Client: How can a small helical binder satisfy a site that mixes positively charged side chains, polar amides and an exposed proline? My target is an excisionase family DNA binding protein.

Target sequence: MTKMLESTVGESSCTLGATEVGAQLGLSAATINAWAKTNRMPAYRIRRSWLVLRVEFEAWVASTSTVPGQSSSTWPDPLASLPPYLSLNATAKVLRVSVPTLGQMLTQGDMPHLDLGSRKRISLDALRTFLDSVRNDGPRVL

Starting minibinder: GFAELVRAVGLSEEEVLELMREAKRLGISFSTFYDLIDALLERRAAARISDPNLRDDVLQVAFNQVEAVFDEYAPEFFPGELVDDDDQ

Predicted complex (target, then binder):
């Protein structure tokens, strides 16, 4: 019990995978993947996996509540915690892909990056544009 | 069932490692290796599964398992190709 609560509350990442979303709702990752595929919830297609933005997920959960007056007046920017330029490692953690997979995504032109010699950086604006381009047609709750 | 399809389409950790050793021996870049593995899984899924929704679901799980092996081992087999020198 304590470990499950700590895992849920201790997650400060701005993104969630299907397994983590499922754990919060008492559902399997397969159910969450099916919901993402059918646009039942807002989600982002990253290669062959589904990604969920934590703030957008919380807003979506709130929008399904049957309690009158439950609506929030304002939701924060889902990516507010991120710096204006991210390393490859940080970007991979946000997108929940391996660094090798992120490297392949950059090679394929999925998003622009800054080439600073031996280092690469991804601007937050590029990351937002990429996420917008791979969003499903789930409800607009923000 | 679904688990059997994932096993038939995908690759075990040992199989992925064996293929990574061969790719390194042949001088194949990680980018090319990645594309070859992706194409292999696609062909296997197409050969076994006609329903495109089931095929997509099986491929998602099968490739995620391969990606986990890439995350752990690709830097060892393809040094300097995938790692940001400015570690976080």
């Amino acid at each position: 019990m304590t470990k499950m609560l700590e895992s849920t509350v201790g997650e400060s990442s701005c993104t969630l995978g299907a397994t983590e979303v499922g754990a919060q709702l008492g559902l399997s990752a397969a159910t969450i993947n099916a919901w993402a595929k059918t646009n039942r919830m807002p989600a982002y297609r990253i290669r062959r996996s589904w990604l969920v933005l934590r703030v957008e997920f919380e807003a979506w959960v709130a929008s399904t509540s049957t309690v009158p007056g439950q609506s929030s007046s304002t939701w924060p920017d889902p990516l507010a915690s991120l710096p204006p330029y991210l390393s490859l490692n940080a970007t991979a953690k946000v997108l929940r892909v391996s660094v090798p997979t992120l490297g392949q995504m950059l090679t394929q032109g999925d998003m622009p990056h800054l080439d600073l010699g031996s280092r690469k950086r991804i601007s937050l604006d590029a990351l937002r544009t990429f996420l917008d381009s791979v969003r499903n047609d789930g409800p607009r709750v923000l | 069932g679904f688990a059997e399809l994932v096993r038939a389409v995908g690759l075990s950790e040992e199989e992925v490692l064996e293929l990574m050793r061969e790719a390194k021996r042949l001088g194949i870049s990680f980018s090319t290796f990645y594309d070859l593995i992706d194409a292999l899984l696609e062909r296997r899924a197409a050969a076994r599964i006609s329903d495109p929704n089931l095929r997509d679901d099986v491929l998602q799980v099968a490739f995620n398992q391969v990606e986990a092996v890439f995350d752990e081992y690709a830097p060892e087999f393809f040094p300097g190709e995938l790692v940001d020198d400015d570690d976080q």

Consultant: The binder has to offer opposite charges, hydrogen-bond partners and nonpolar surface, each in the appropriate place. All structures and binding effects here are computed, not measured.

In the starting model, binder helix 3 sets D38 and E42 against target R48, while its F30 and Y34 cover target R47, P100, T101 and Q104. On binder helix 4, D56 and D57 pair with target K37, D56 also reaches target R45, and F63 rests on target R48. A loop follows this helix and forms the binder's tail.

Client: What does A74Y do?

Consultant: Predicted binding is about the same. Alanine at this helix 4 position lies against target P100, and so does tyrosine. The binder's tail gains contacts, L82 with target G103 and D84 with target N89, but without evident benefit. The starting design remains the running best.

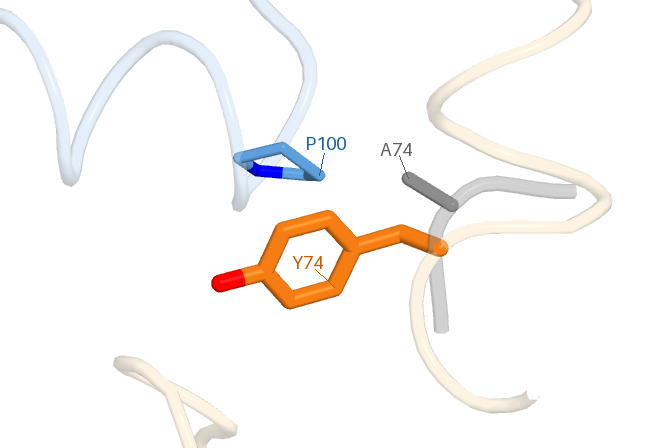
A74Y beside target P100, with the old side chain gray, the new one orange and target residues blue. Only one of the repeated predictions is pictured each time, with dashes for its possible hydrogen bonds; the description keeps to bonds found in a majority of the models.

Client: And F30G/D57Y/D71H?

Consultant: That variant is predicted to bind worse. Binder F30 covers target P100, D57 pairs with target K37, and D71 touches target S98. With all three replaced, the binder cannot be placed reliably. Losing an aromatic ring or a salt bridge could hurt, as could putting flexible glycine in a helix, but these effects cannot be separated.

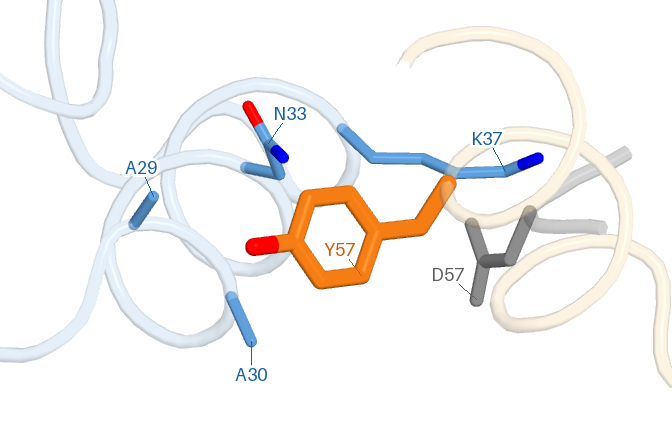
D57Y with target A29, A30, N33 and K37.

Client: How does D56E/E67M/A74Y fare?

Consultant: It comes out ahead in the prediction and becomes the running best. All three substitutions lie on helix 4. The longer E56 keeps the salt bridges to target K37 and R45, M67 gives up a hydrogen bond to target T101 and only grazes it, and Y74 stays against target P100. Binder D71 gains a hydrogen bond to target S98, while binder S31 loses its bonds to target Q104. These contacts do not clearly explain the gain, and no single substitution can take the credit.

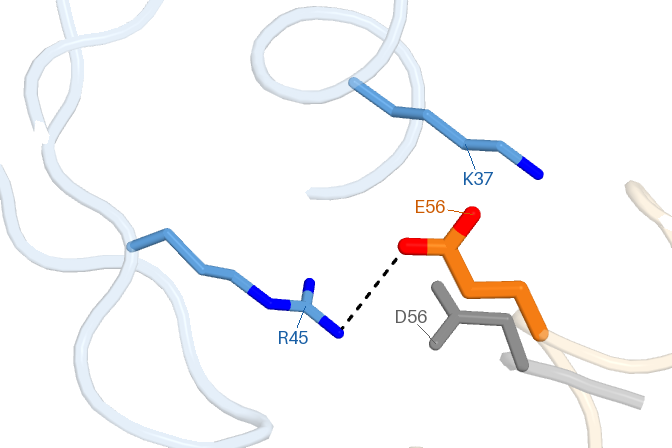
D56E with target K37 and R45.

Client: What happens with D38T on that background?

Consultant: It is predicted to weaken binding greatly. Binder D38 forms a salt bridge from helix 3 to target R48, and with threonine no dependable complex emerges. Threonine is neutral and branches close to the backbone, so it probably sacrifices the charge pairing while also suiting the helix poorly.

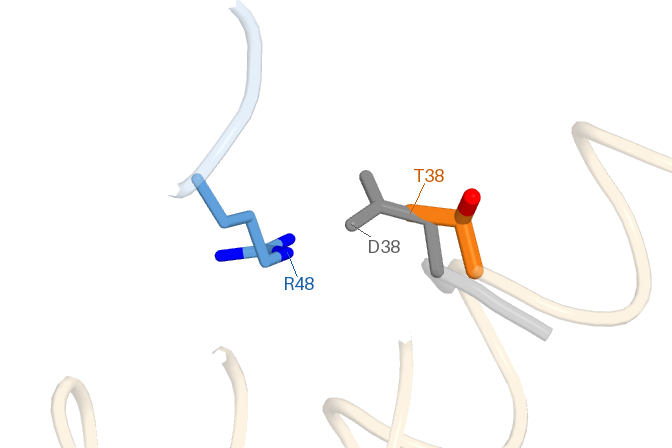
D38T beside target R48.

Client: What about V16I/D35N/N53D?

Consultant: This variant comes out behind in the prediction. Binder position 16, on helix 2, has no lasting target contact with either side chain. On helix 3, D35 hydrogen-bonds to target Q104 and Q108, whereas N35 keeps only Q104. On helix 4, N53 hydrogen-bonds to target K37, a contact that D53 loses. Either loss could matter, and new hydrogen bonds from binder S31 and Y34 apparently do not compensate.

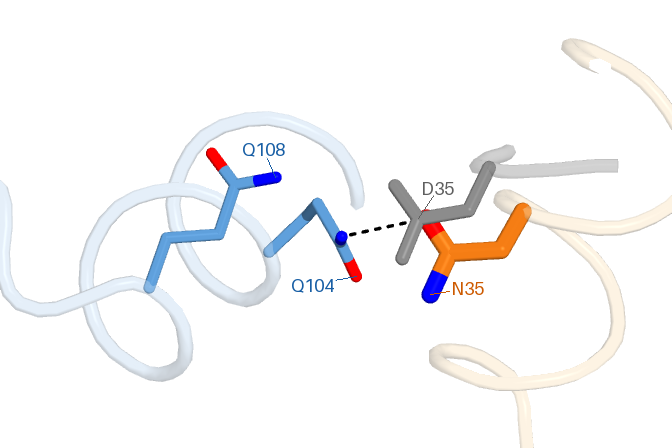
D35N with target Q104 and Q108.

Client: And D35N/V61A/G80D?

Consultant: It is predicted to bind far worse. The binder has no trustworthy placement, so the fate of its position 35 hydrogen bonds is unknown. Neither binder V61, on helix 4, nor G80, in the loop, steadily touches the target beforehand. Replacing them might disturb the binder's own shape, but the contacts do not settle this.

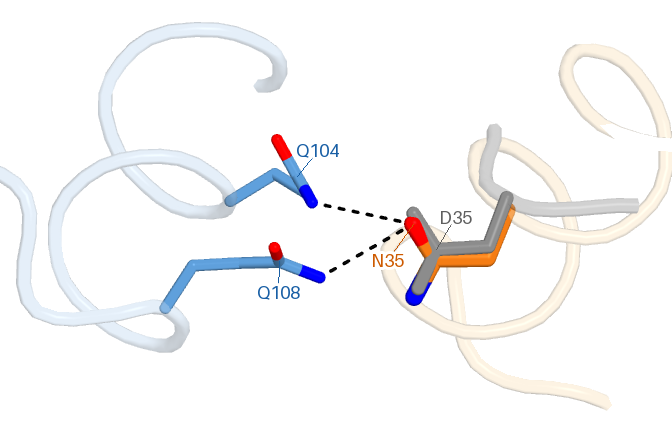
Target Q104 and Q108 around D35N.

Client: What is the effect of N64Y/D84Y/D86H?

Consultant: It is predicted to impair binding severely. In the running best, N64 on helix 4 hydrogen-bonds to target S49 and the backbone of target R48. In the tail, D84 grazes target N89, and D86 hydrogen-bonds to target S87 and N89. The variant finds no convincing fit, perhaps because bulky rings cannot reproduce the bonds of these short polar groups.

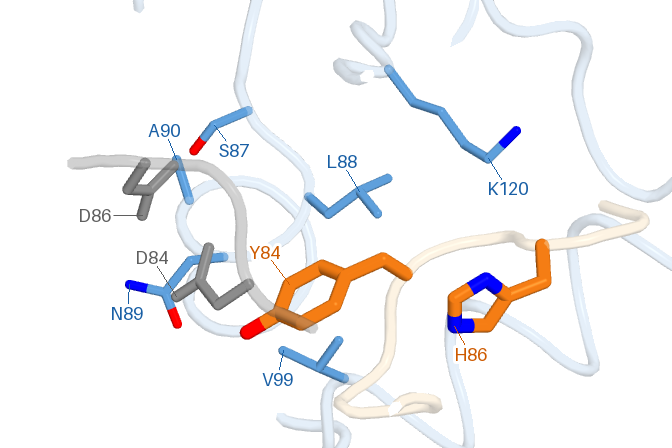
D84Y/D86H laid onto the earlier design's pose, near target S87, L88, N89 and K120.

Client: How about N53D/D57W/L82S?

Consultant: That combination is predicted to weaken binding. Binder D53 replaces hydrogen bonds to target K37 with a salt bridge, but position 57 loses its own bridge to that lysine, and the tryptophan rests on target A30 instead. In the tail, S82 gives up leucine's contact with target G103. The relocated charge seems insufficient to offset the other changes.

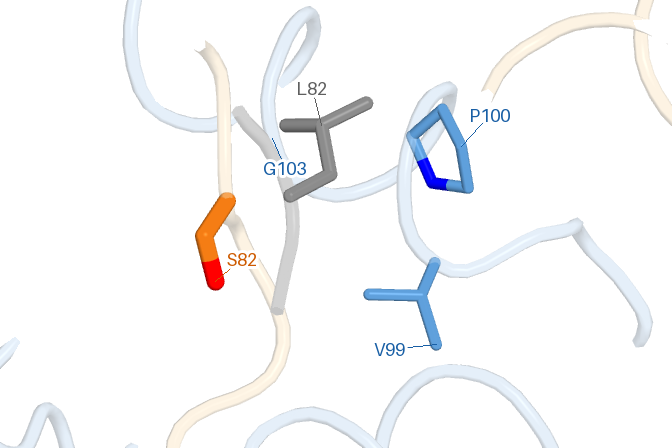
L82S with target V99, P100 and G103.

Client: Where does E56I/D71N/D84L land?

Consultant: Far behind in the prediction. It removes the binder acids that pair with target K37 and R45, hydrogen-bond to target S98 and brush target N89, and the resulting arrangement is uncertain. Isoleucine cannot form the salt bridges of E56, which makes it a plausible cause, though this variant does not isolate it.

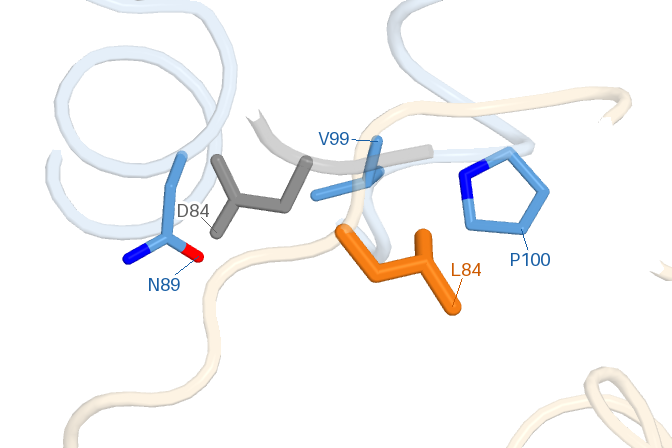
D84L laid onto the earlier design's pose, with target N89, V99 and P100.

Client: What does D57T do alone?

Consultant: It is predicted to impair binding. Binder D57 pairs with target K37, whereas the threonine variant has no well-defined position on the target. The variants carrying tyrosine or tryptophan here also fall behind, which suggests that this part of helix 4 needs a negative charge.

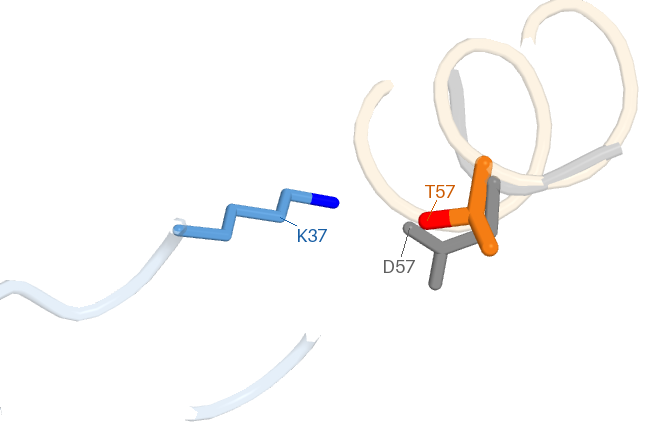
D57T laid onto the earlier design's pose, beside target K37.

Client: And Y34H?

Consultant: This variant is predicted to bind much worse. Binder Y34, on helix 3, lies against target R47 and Q104, and histidine yields no reliable complex. Its smaller, more polar ring probably covers those long side chains less well.

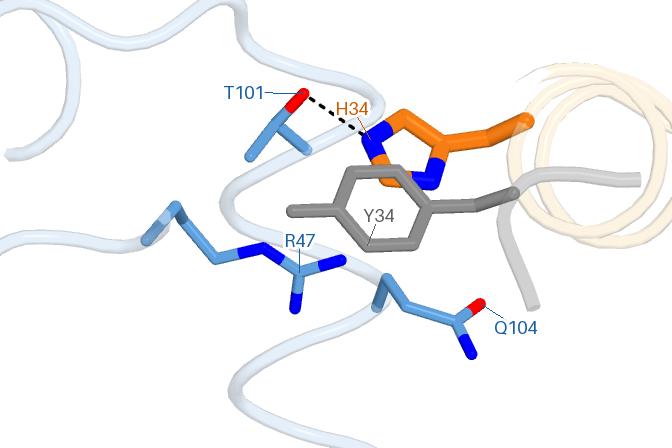
Y34H with target R47, T101 and Q104.

Client: What about E56Q?

Consultant: It is predicted to weaken binding sharply. Binder E56 bridges to target K37 and R45, and with glutamine the binder's placement becomes doubtful. Glutamine has nearly the same size and shape but is neutral, so the comparison points to the charge itself.

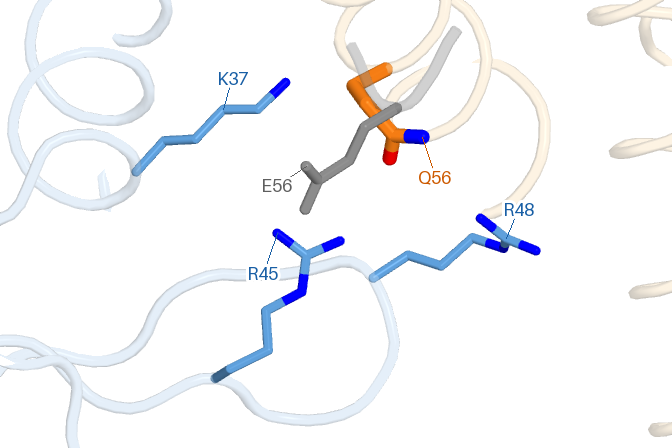
E56Q with target K37, R45 and R48.

Client: How does L59A compare?

Consultant: It comes out far behind in the prediction. Binder L59, on helix 4, leans against target R48, and the alanine variant gives no credible fit. Arginine has a hydrocarbon stem as well as a charged tip, and alanine is probably too short to support it.

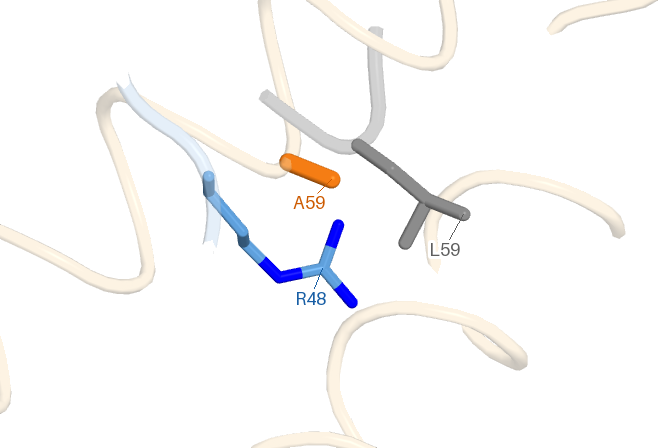
L59A beside target R48.

Client: What happens with F70V?

Consultant: It is predicted to strengthen binding greatly, and joins D56E/E67M/A74Y in the running best. Binder F70, on helix 4, touches target P100, while V70 has no persistent target contact. Elsewhere, binder S31 gains packing with target T107 and a hydrogen bond to target Q108, and binder D71 settles against target S98. Removing the large ring may let the neighboring surfaces seat better.

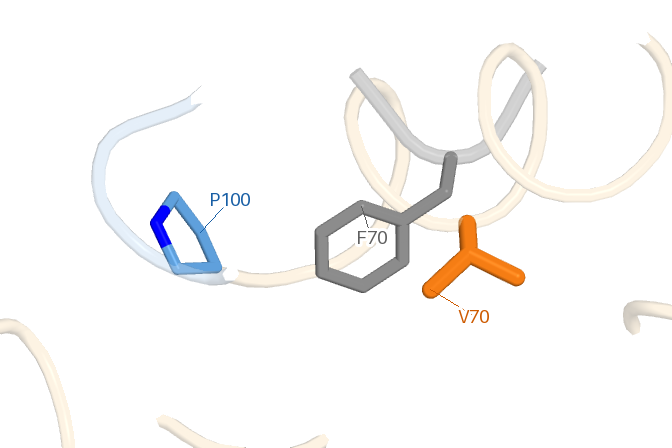
F70V beside target P100.

Client: And F63T?

Consultant: That variant is predicted to bind far worse. Threonine on helix 4 still touches target R48, as phenylalanine does. However, binder N64 loses its hydrogen bond to that arginine's backbone, and binder V83 leaves target L88, although binder L82 gains contact with target V99, P100 and G103. The broad ring may hold the arginine and its loop in a way that threonine cannot.

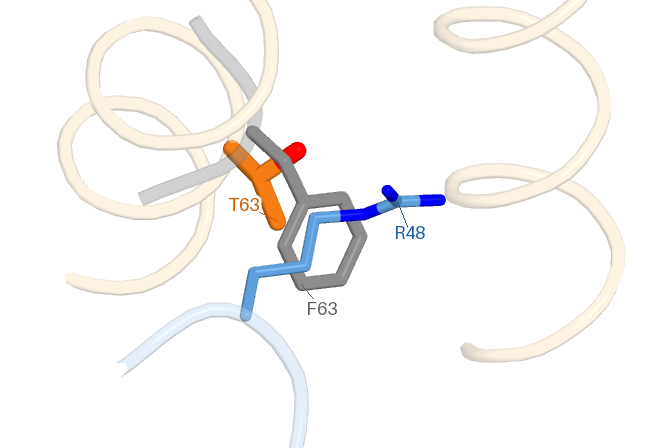
F63T beside target R48.

Client: What does D35N do by itself?

Consultant: It is predicted to improve binding and is carried into the running best. Binder N35 keeps the hydrogen bond to target Q104 and loses the one to target Q108, so the contacts do not explain the gain. A neutral amide may be cheaper than a carboxylate to shield from water beside glutamine. The earlier variants containing D35N may suffer from their other substitutions, but they also lack F70V, so the background could matter.

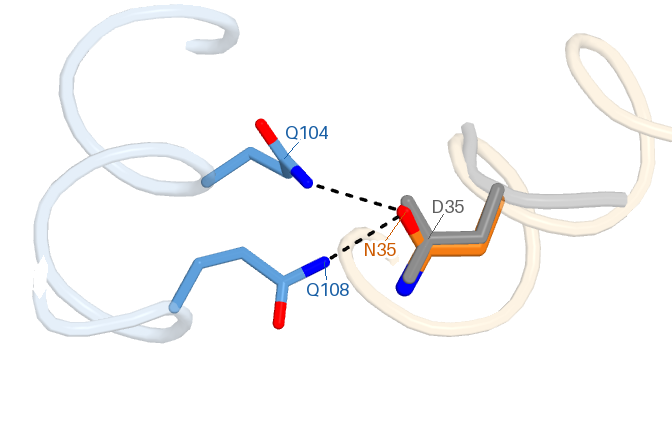
D35N near target Q104 and Q108.

Client: How does E56Y/D85L/D86W fare?

Consultant: It is predicted to impair binding greatly. In the running best, E56 pairs with target R45. In the tail, D85 only skims target N89, and D86 skims target S87, R119 and R121. With large neutral side chains in their place, no dependable arrangement appears. Losing the charge at position 56 fits the E56Q result, though the tail may contribute.

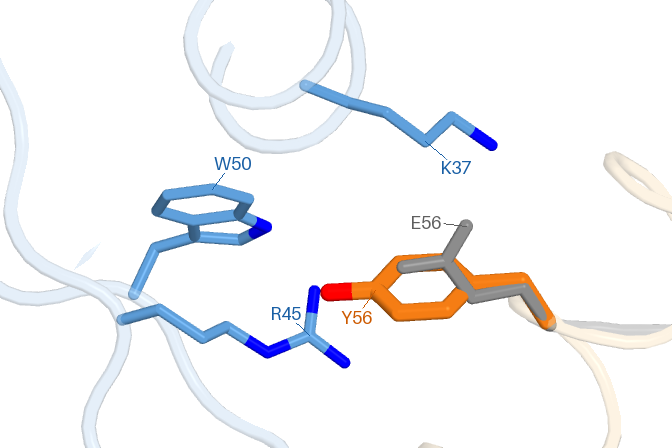
E56Y laid onto the earlier design's pose, with target K37, R45 and W50.

Client: Which design is best overall?

Consultant: The one carrying D35N/D56E/E67M/F70V/A74Y. It is predicted to bind far better than the start, and its interface is modelled with confidence.

Final sequence: GFAELVRAVGLSEEEVLELMREAKRLGISFSTFYNLIDALLERRAAARISDPNLREDVLQVAFNQVMAVVDEYYPEFFPGELVDDDDQ

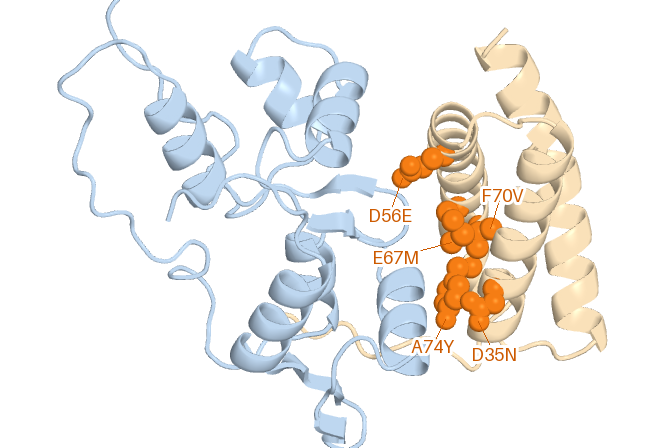
The whole final complex, with the target pale blue, the binder pale orange and side chains that differ from the start as orange spheres.

Client: So what does this target want from a binder?

Consultant: The predictions favor acids facing its basic residues: binder D38 and E42 at target R48, E56 at target R45, and D57 at target K37. They also favor large side chains along the arginines, with binder Y34 on target R47, and leucine at 59 and phenylalanine at 63 near target R48.

In the best model, short polar groups supply the hydrogen bonds: binder N35 to target Q104, N64 to target S49 and the R48 backbone, and D71 to target S98. Binder F30 and Y74 cover target P100, although A74Y alone makes no clear difference.

The predictions argue against neutralizing binder positions 38, 56 or 57, and against shrinking 34, 59 or 63. At position 70, however, they favor valine over phenylalanine, and at 35 a neutral amide over the acid, even though each gives up a direct contact.